# Reading a minibinder's interface through its substitutions

The target is the anaerobic benzoate catabolism transcriptional regulator from Rhodobacterales, possibly just one domain of it.

Target sequence: MDDPAASLVTAFARVLRRHRTARGMAQEELAHSAGLSPRYVSLLEAGKHRPSLLTMARLATRLETPLSELIREAEAERDGPAA

Starting binder: PSPEEIVEMMEEKKEEIKELMEEVERIGPKTEEQRRRREELLEKIEKKSEEIVSLAEELAKKAGGDPAYMAFLEEFYAGLLRMVARFLDKIAAE

The predicted pose of the binder on its target:
Amino acid sequence: MDDPAASLVTAFARVLRRHRTARGMAQEELAHSAGLSPRYVSLLEAGKHRPSLLTMARLATRLETPLSELIREAEAERDGPAA
Amino acid sequence: PSPEEIVEMMEEKKEEIKELMEEVERIGPKTEEQRRRREELLEKIEKKSEEIVSLAEELAKKAGGDPAYMAFLEEFYAGLLRMVARFLDKIAAE
């Protein structure tokens, strides 16, 4: 994988899924509230698509969590122990 | 363009994003007209950030896996996200 942002994109996908499931939201519910298709949200959470900055901000709003906090969590998961 | 030229282009676009963010903060969010103007500037910020992503992909291809450039790209992208995320949170709280 030659994408230099791939590890952060994968980490953000996991953070997104964690926050969504913690709130009891279906992928379809999150997608519709953020103006996205359910398929698009599924691809994001699978790490198969890199979201734009404004898309990330819309998702953060629907999860009632600051985007900066989601990014901080994603960086922490990317930088976690290799073991 | 050379890998060094691509880095310079990325840095220049990051500076342009900072200038747009400052303009958004100067406008404020009070009137409908101001909010529309802010949205226009936010779209420009998003467009420039996508241009940076395209440049980063080009650099990754030209660098051929050079660890220094790959480390630079990871740090640059994470830094860009932190900068813009803090900005977006700030204006959302206004």
């Amino acid at each position: 994988m030659d994408d230099p942002a791939a590890s952060l994109v994968t980490a953000f996908a996991r953070v997104l899924r964690r926050h969504r499931t913690a709130r009891g939201m279906a992928q379809e519910e999150l997608a519709h509230s953020a103006g996205l298709s359910p398929r698009y949200v599924s691809l994001l959470e699978a790490g198969k698509h890199r979201p734009s900055l404004l898309t990330m901000a819309r998702l953060a709003t629907r999860l009632e969590t600051p985007l900066s906090e989601l990014i901080r969590e994603a960086e922490a998961e990317r930088d976690g122990p290799a073991a | 363009p050379s890998p060094e030229e691509i880095v310079e282009m990325m840095e220049e676009k990051k500076e342009e994003i900072k200038e747009l963010m400052e303009e958004v903060e100067r406008i404020g969010p009070k009137t409908e007209e101001q909010r529309r103007r802010r949205e226009e500037l936010l779209e420009k910020i998003e467009k420039k950030s996508e241009e940076i992503v395209s440049l980063a992909e080009e650099l990754a291809k030209k660098a051929g896996g050079d660890p220094a450039y790959m480390a630079f790209l990871e740090e640059f992208y994470a830094g860009l996200l932190r900068m813009v995320a803090r900005f977006l949170d700030k204006i959302a709280a206004e």

Every structure and outcome here is a computer prediction, with no laboratory measurement behind it.

## Round 1: L88Y

Is L88Y bad news for binding? Yes, predicted binding suffers. In the starting design, our reference, L88 on the binder's third helix rests against target L54. Tyrosine meets target L53 and A57 instead, and the binder's L81 and D89 lose contact with target L53 and L67, respectively. Its polar tip may suit this greasy surface poorly. We keep leucine.

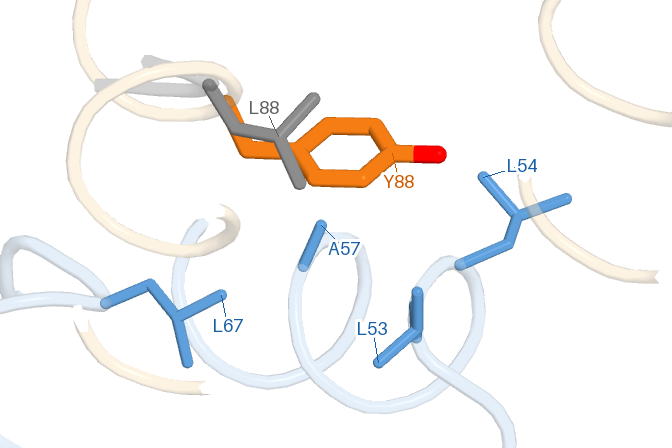
L88Y near target L53, L54, A57 and L67, with the old side chain gray, the new one orange and target residues blue. Only one of the repeated predictions is pictured each time, with dashes for its possible hydrogen bonds; the text follows the consensus of the predictions, so the two can differ.

## Round 2: L88W

Is L88W expected to enhance affinity or reduce it? Neither. Tryptophan keeps leucine's contact with target L54, reaches A57 and L67, and hydrogen-bonds to target T61 and the A57 backbone. Bulk alone, then, seems an unlikely explanation for tyrosine's result. The added contacts bring no clear benefit, so the reference stands.

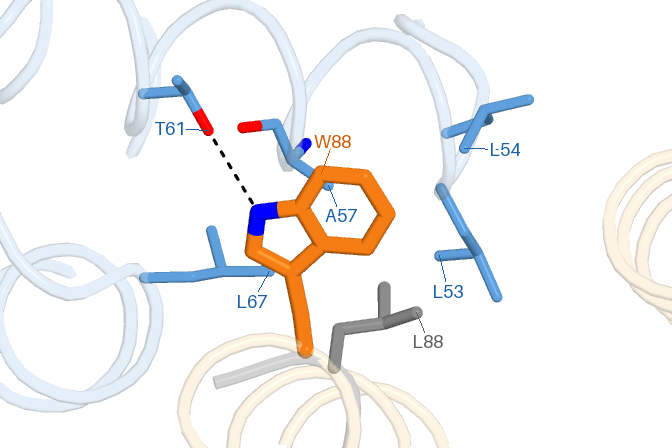
L88W beside target L53, L54, A57, T61 and L67.

## Round 3: V84A

Is V84A a gain-of-affinity substitution? Yes, predicted affinity improves. This third-helix position touches target L53 as either valine or alanine. With the smaller side chain, binder L88 reaches target L53 and A57, although binder L81 loses L53. Trimming the branched valine plausibly lets the helix settle more comfortably. V84A joins the reference.

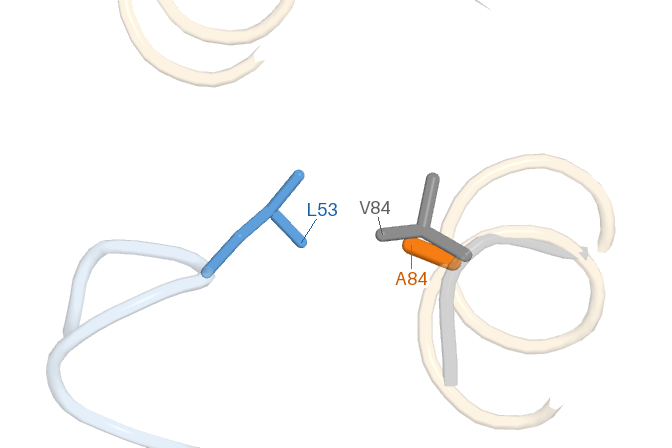
V84A next to target L53.

## Round 4: E11K

Does E11K improve the fit to the target? No, computed binding is essentially unchanged. Neither glutamate nor lysine makes a lasting target contact from this spot on the first helix, which probably explains why reversing the charge matters so little. E11 stays.

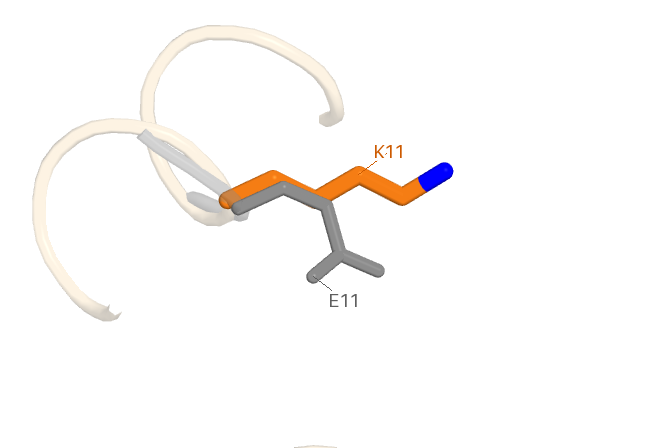
E11K, with no target residue near enough to draw.

## Round 5: L88E

Is predicted binding worse or better with L88E? Far worse. Leucine now lies against target L53 and A57, whereas the glutamate variant cannot be placed reliably on the target. Burying a charge among nonpolar groups is costly, and the series suggests that position 88 needs a largely hydrophobic side chain. Leucine remains.

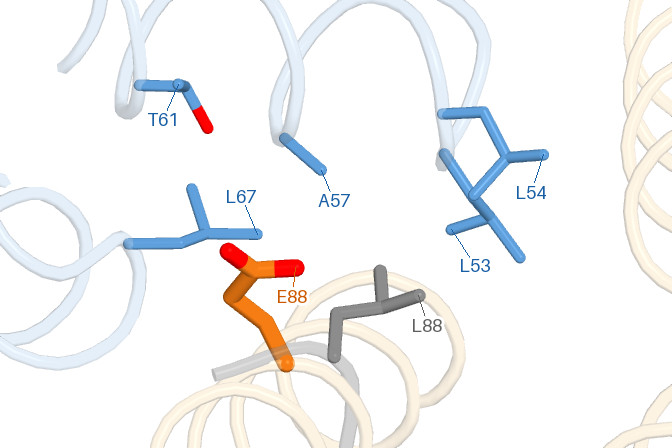
L88E with target L53, L54, A57, T61 and L67.

## Round 6: A85I

Suppose we introduce A85I: what happens to binding? It is predicted to weaken sharply. Alanine on the third helix nestles against target L67 and S68, and with isoleucine no dependable binding arrangement emerges. The likely problem is too little room for a branched side chain. We keep alanine.

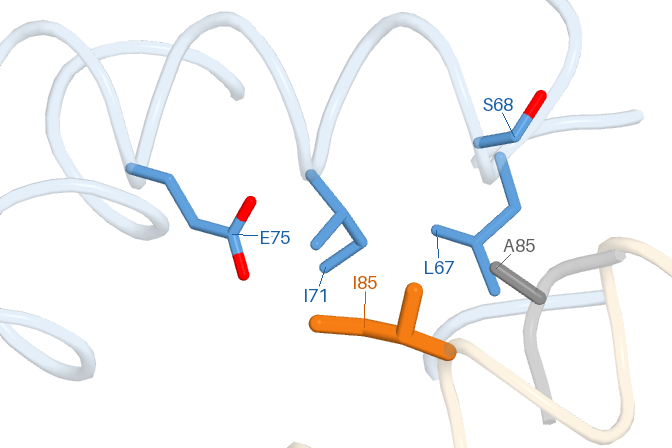
A85I near target L67, S68, I71 and E75.

## Round 7: A60D

Does A60D spell trouble for binding? Yes, the predicted loss is large. Alanine on the second helix touches target P4. Aspartate instead forms a salt bridge with target R50, and the binder shifts: its M70 and L73 leave target P4, and its Y77 leaves target A5. A salt bridge apparently cannot repay that lost nonpolar packing. The reference holds.

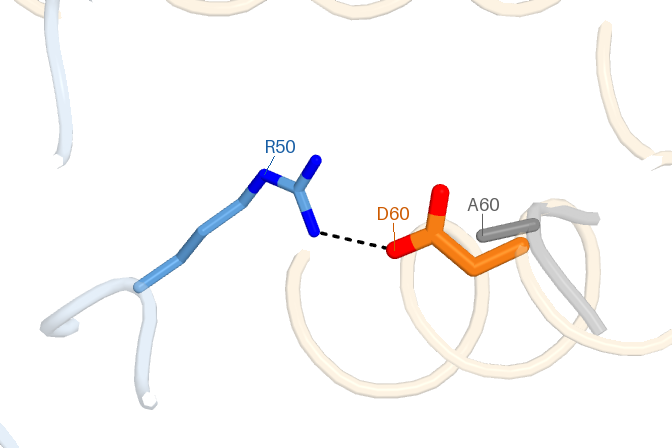
A60D and target R50, with the old binder overlaid on the new pose.

## Round 8: M70E

Should we expect M70E to raise affinity or lower it? The prediction is a steep drop. Methionine on the third helix covers target P4, while glutamate touches target M1 instead. This gives up a hydrophobic contact and puts negative charge near the target's acidic D2 and D3, and either could hurt. M70 stays.

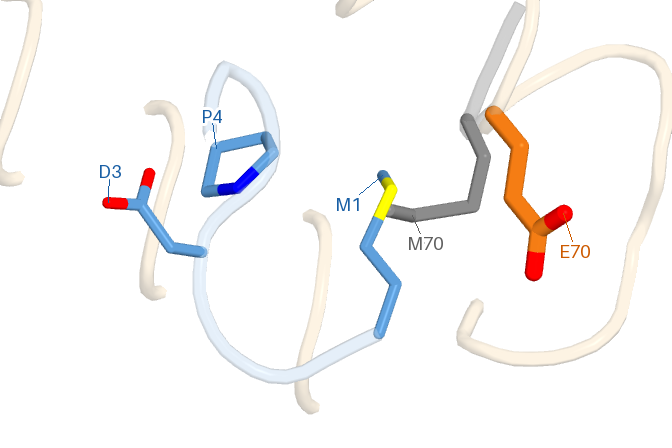
M70E beside target M1, D3 and P4.

## Round 9: D89H

Does D89H gain us affinity? No, predicted affinity falls heavily. Late in the third helix, aspartate touches target P66 and L67 and hydrogen-bonds to the S68 side chain and the backbone of L67 and S68. The histidine variant yields no trustworthy complex. A carboxylate suits the exposed backbone NH groups at the start of a target helix, a role histidine probably cannot fill. We keep aspartate.

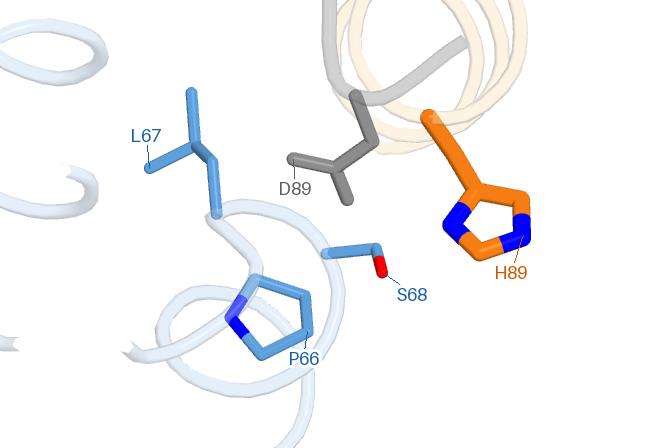
D89H at target P66, L67 and S68, with the variant overlaid on the earlier design's pose.

## Round 10: E74Q

Does E74Q make the surfaces more complementary? Not appreciably, as modelled binding holds level. Glutamate on the third helix only grazes target P4, S7 and R78, while glutamine settles against P4. The charge seems dispensable at this peripheral site, but the reference keeps it.

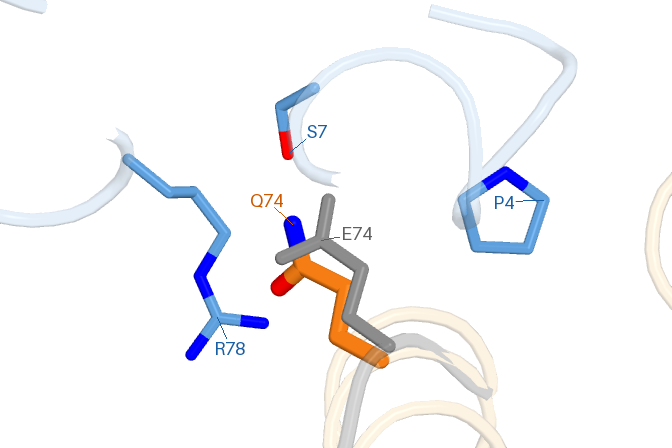
E74Q near target P4, S7 and R78.

## Round 11: S49G

Is binding computed to be worse or better with S49G? Much worse. Serine on the second helix touches target L53. Glycine loses that contact, and binder A60 also slips off target P4. Removing the side chain may leave a gap, and glycine's flexibility may loosen the helix. S49 is retained.

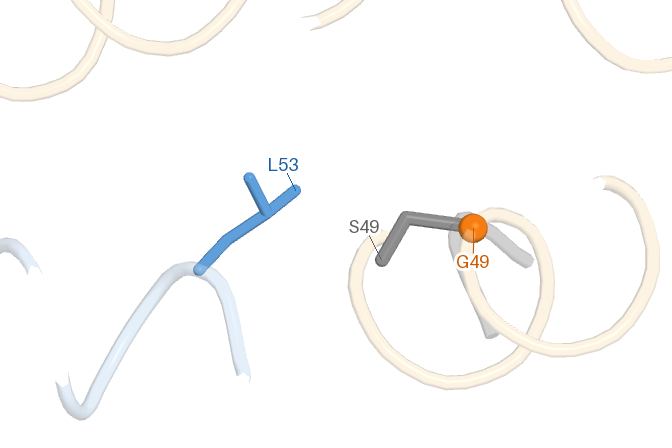
S49G next to target L53.

## Round 12: L73A

What would happen to binding if we made L73A? It is predicted to improve. Like leucine, alanine touches target P4 from the third helix. Binder E74 now meets P4 too, and binder M70 reaches target D2, though binder L88 loses target A57. The shorter side chain perhaps lets the target's N-terminus draw closer. L73A joins V84A in the reference.

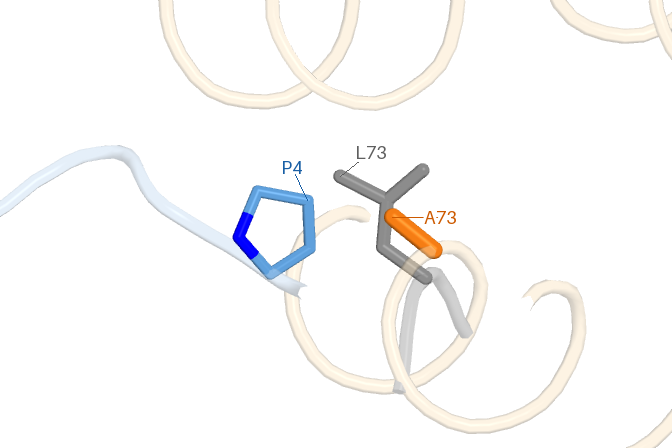
L73A beside target P4.

## Round 13: A84M

Is A84M bad news at the interface? Yes, predicted binding declines. Methionine still touches target L53, as alanine does, but binder S49 loses L53 and binder Y77 loses target R50. With alanine ahead of both valine and methionine, we can infer that space here is tight. A84 stays.

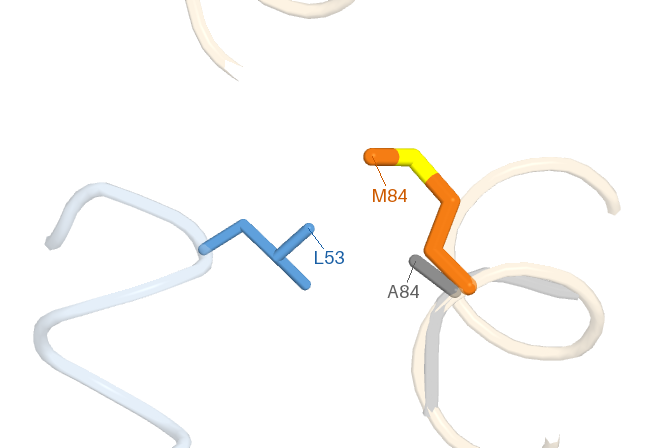
A84M next to target L53.

## Round 14: L81I

Is L81I expected to strengthen binding or weaken it? Neither. Leucine, midway along the third helix, contacts target L8 and I71. Isoleucine keeps these and adds target L53 and M56. This hydrophobic patch seems to accept either shape, and a longer contact list need not mean a better design. We keep leucine.

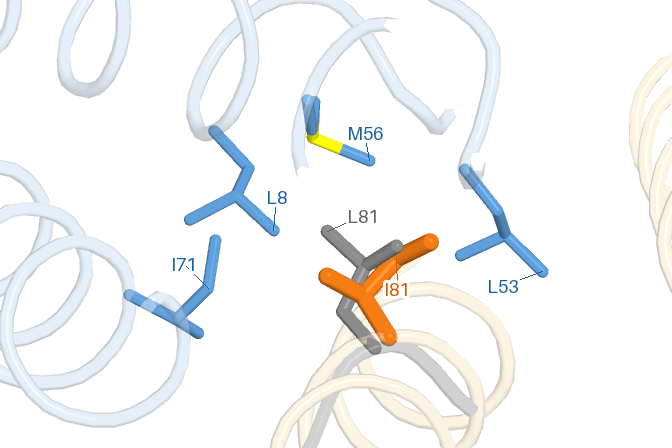
L81I among target L8, L53, M56 and I71.

## Round 15: E46Q

Does E46Q increase affinity? No, predicted affinity hardly moves. From the second helix, glutamate touches target S52 and L54 and hydrogen-bonds to S52 and the backbone of L53 and L54. Glutamine preserves all but the bond to L53, suggesting that the charge is not essential. The reference is unchanged.

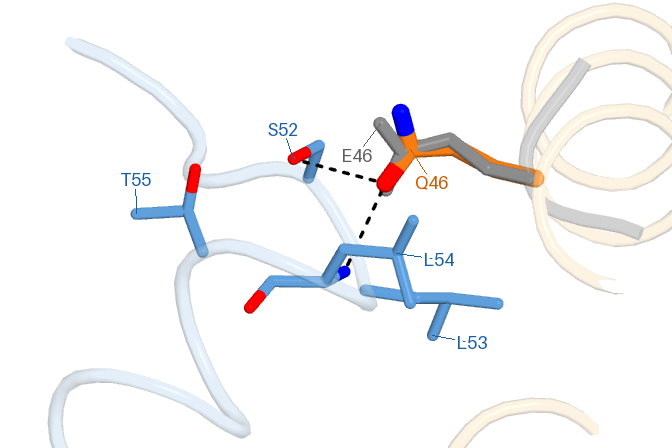
E46Q at target S52, L53, L54 and T55.

## Round 16: E46N

Does E46N improve complementarity? No, computed binding is about the same. The shorter asparagine gives up target S52 but still touches L54 and bonds to the backbone of L53 and L54. Glutamate, glutamine and asparagine all hydrogen-bond to this backbone, which may be why they perform alike. E46 remains.

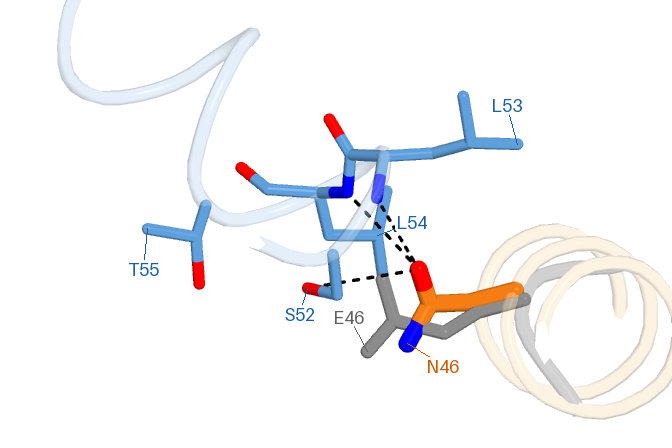
E46N at target S52, L53, L54 and T55.

## Round 17: A60V

Is predicted binding worse or better with A60V? Neither. Alanine now only brushes target D2 and P4. Valine contacts both, and binder E57 also meets P4. Compared with aspartate earlier, this suggests the site tolerates modest nonpolar bulk more readily than negative charge. We keep alanine.

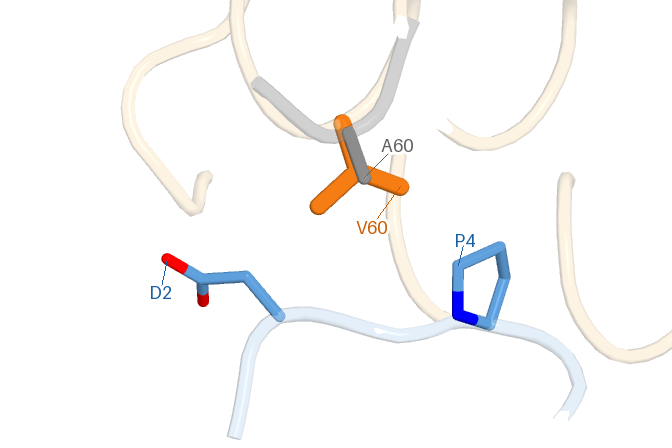
A60V near target D2 and P4.

## What this target wants

The best design carries V84A and L73A. It is predicted to bind far better than the starting design, with a confidently modelled interface.

Final binder: PSPEEIVEMMEEKKEEIKELMEEVERIGPKTEEQRRRREELLEKIEKKSEEIVSLAEELAKKAGGDPAYMAFAEEFYAGLLRMAARFLDKIAAE

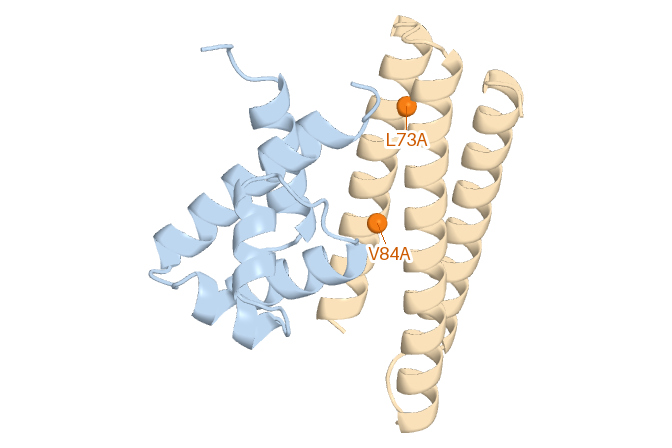
The final complex, with the target pale blue, the binder pale orange and side chains that differ from the start as orange spheres.

The predictions favor a close fit by the binder's second and third helices. They prefer alanine at 73, 84 and 85, facing target P4, L53 and L67/S68, respectively. Hydrophobic side chains suit the surrounding positions: methionine at 70, leucine or isoleucine at 81, and leucine or tryptophan at 88, although L88 has no steady target contact in the final model. Binder Y77 lies against target A5, L8 and R50, and binder R82 pairs with target E75, but neither was varied.

Among polar positions, the predictions favor aspartate at 89 to bond with the target's L67/S68 backbone, a hydrogen-bonding acid or amide at 46 for the backbone around L54, and serine at 49 against target L53. They argue against negative charge at 60, 70 or 88, larger side chains at 84 or 85, tyrosine at 88, histidine at 89 and glycine at 49.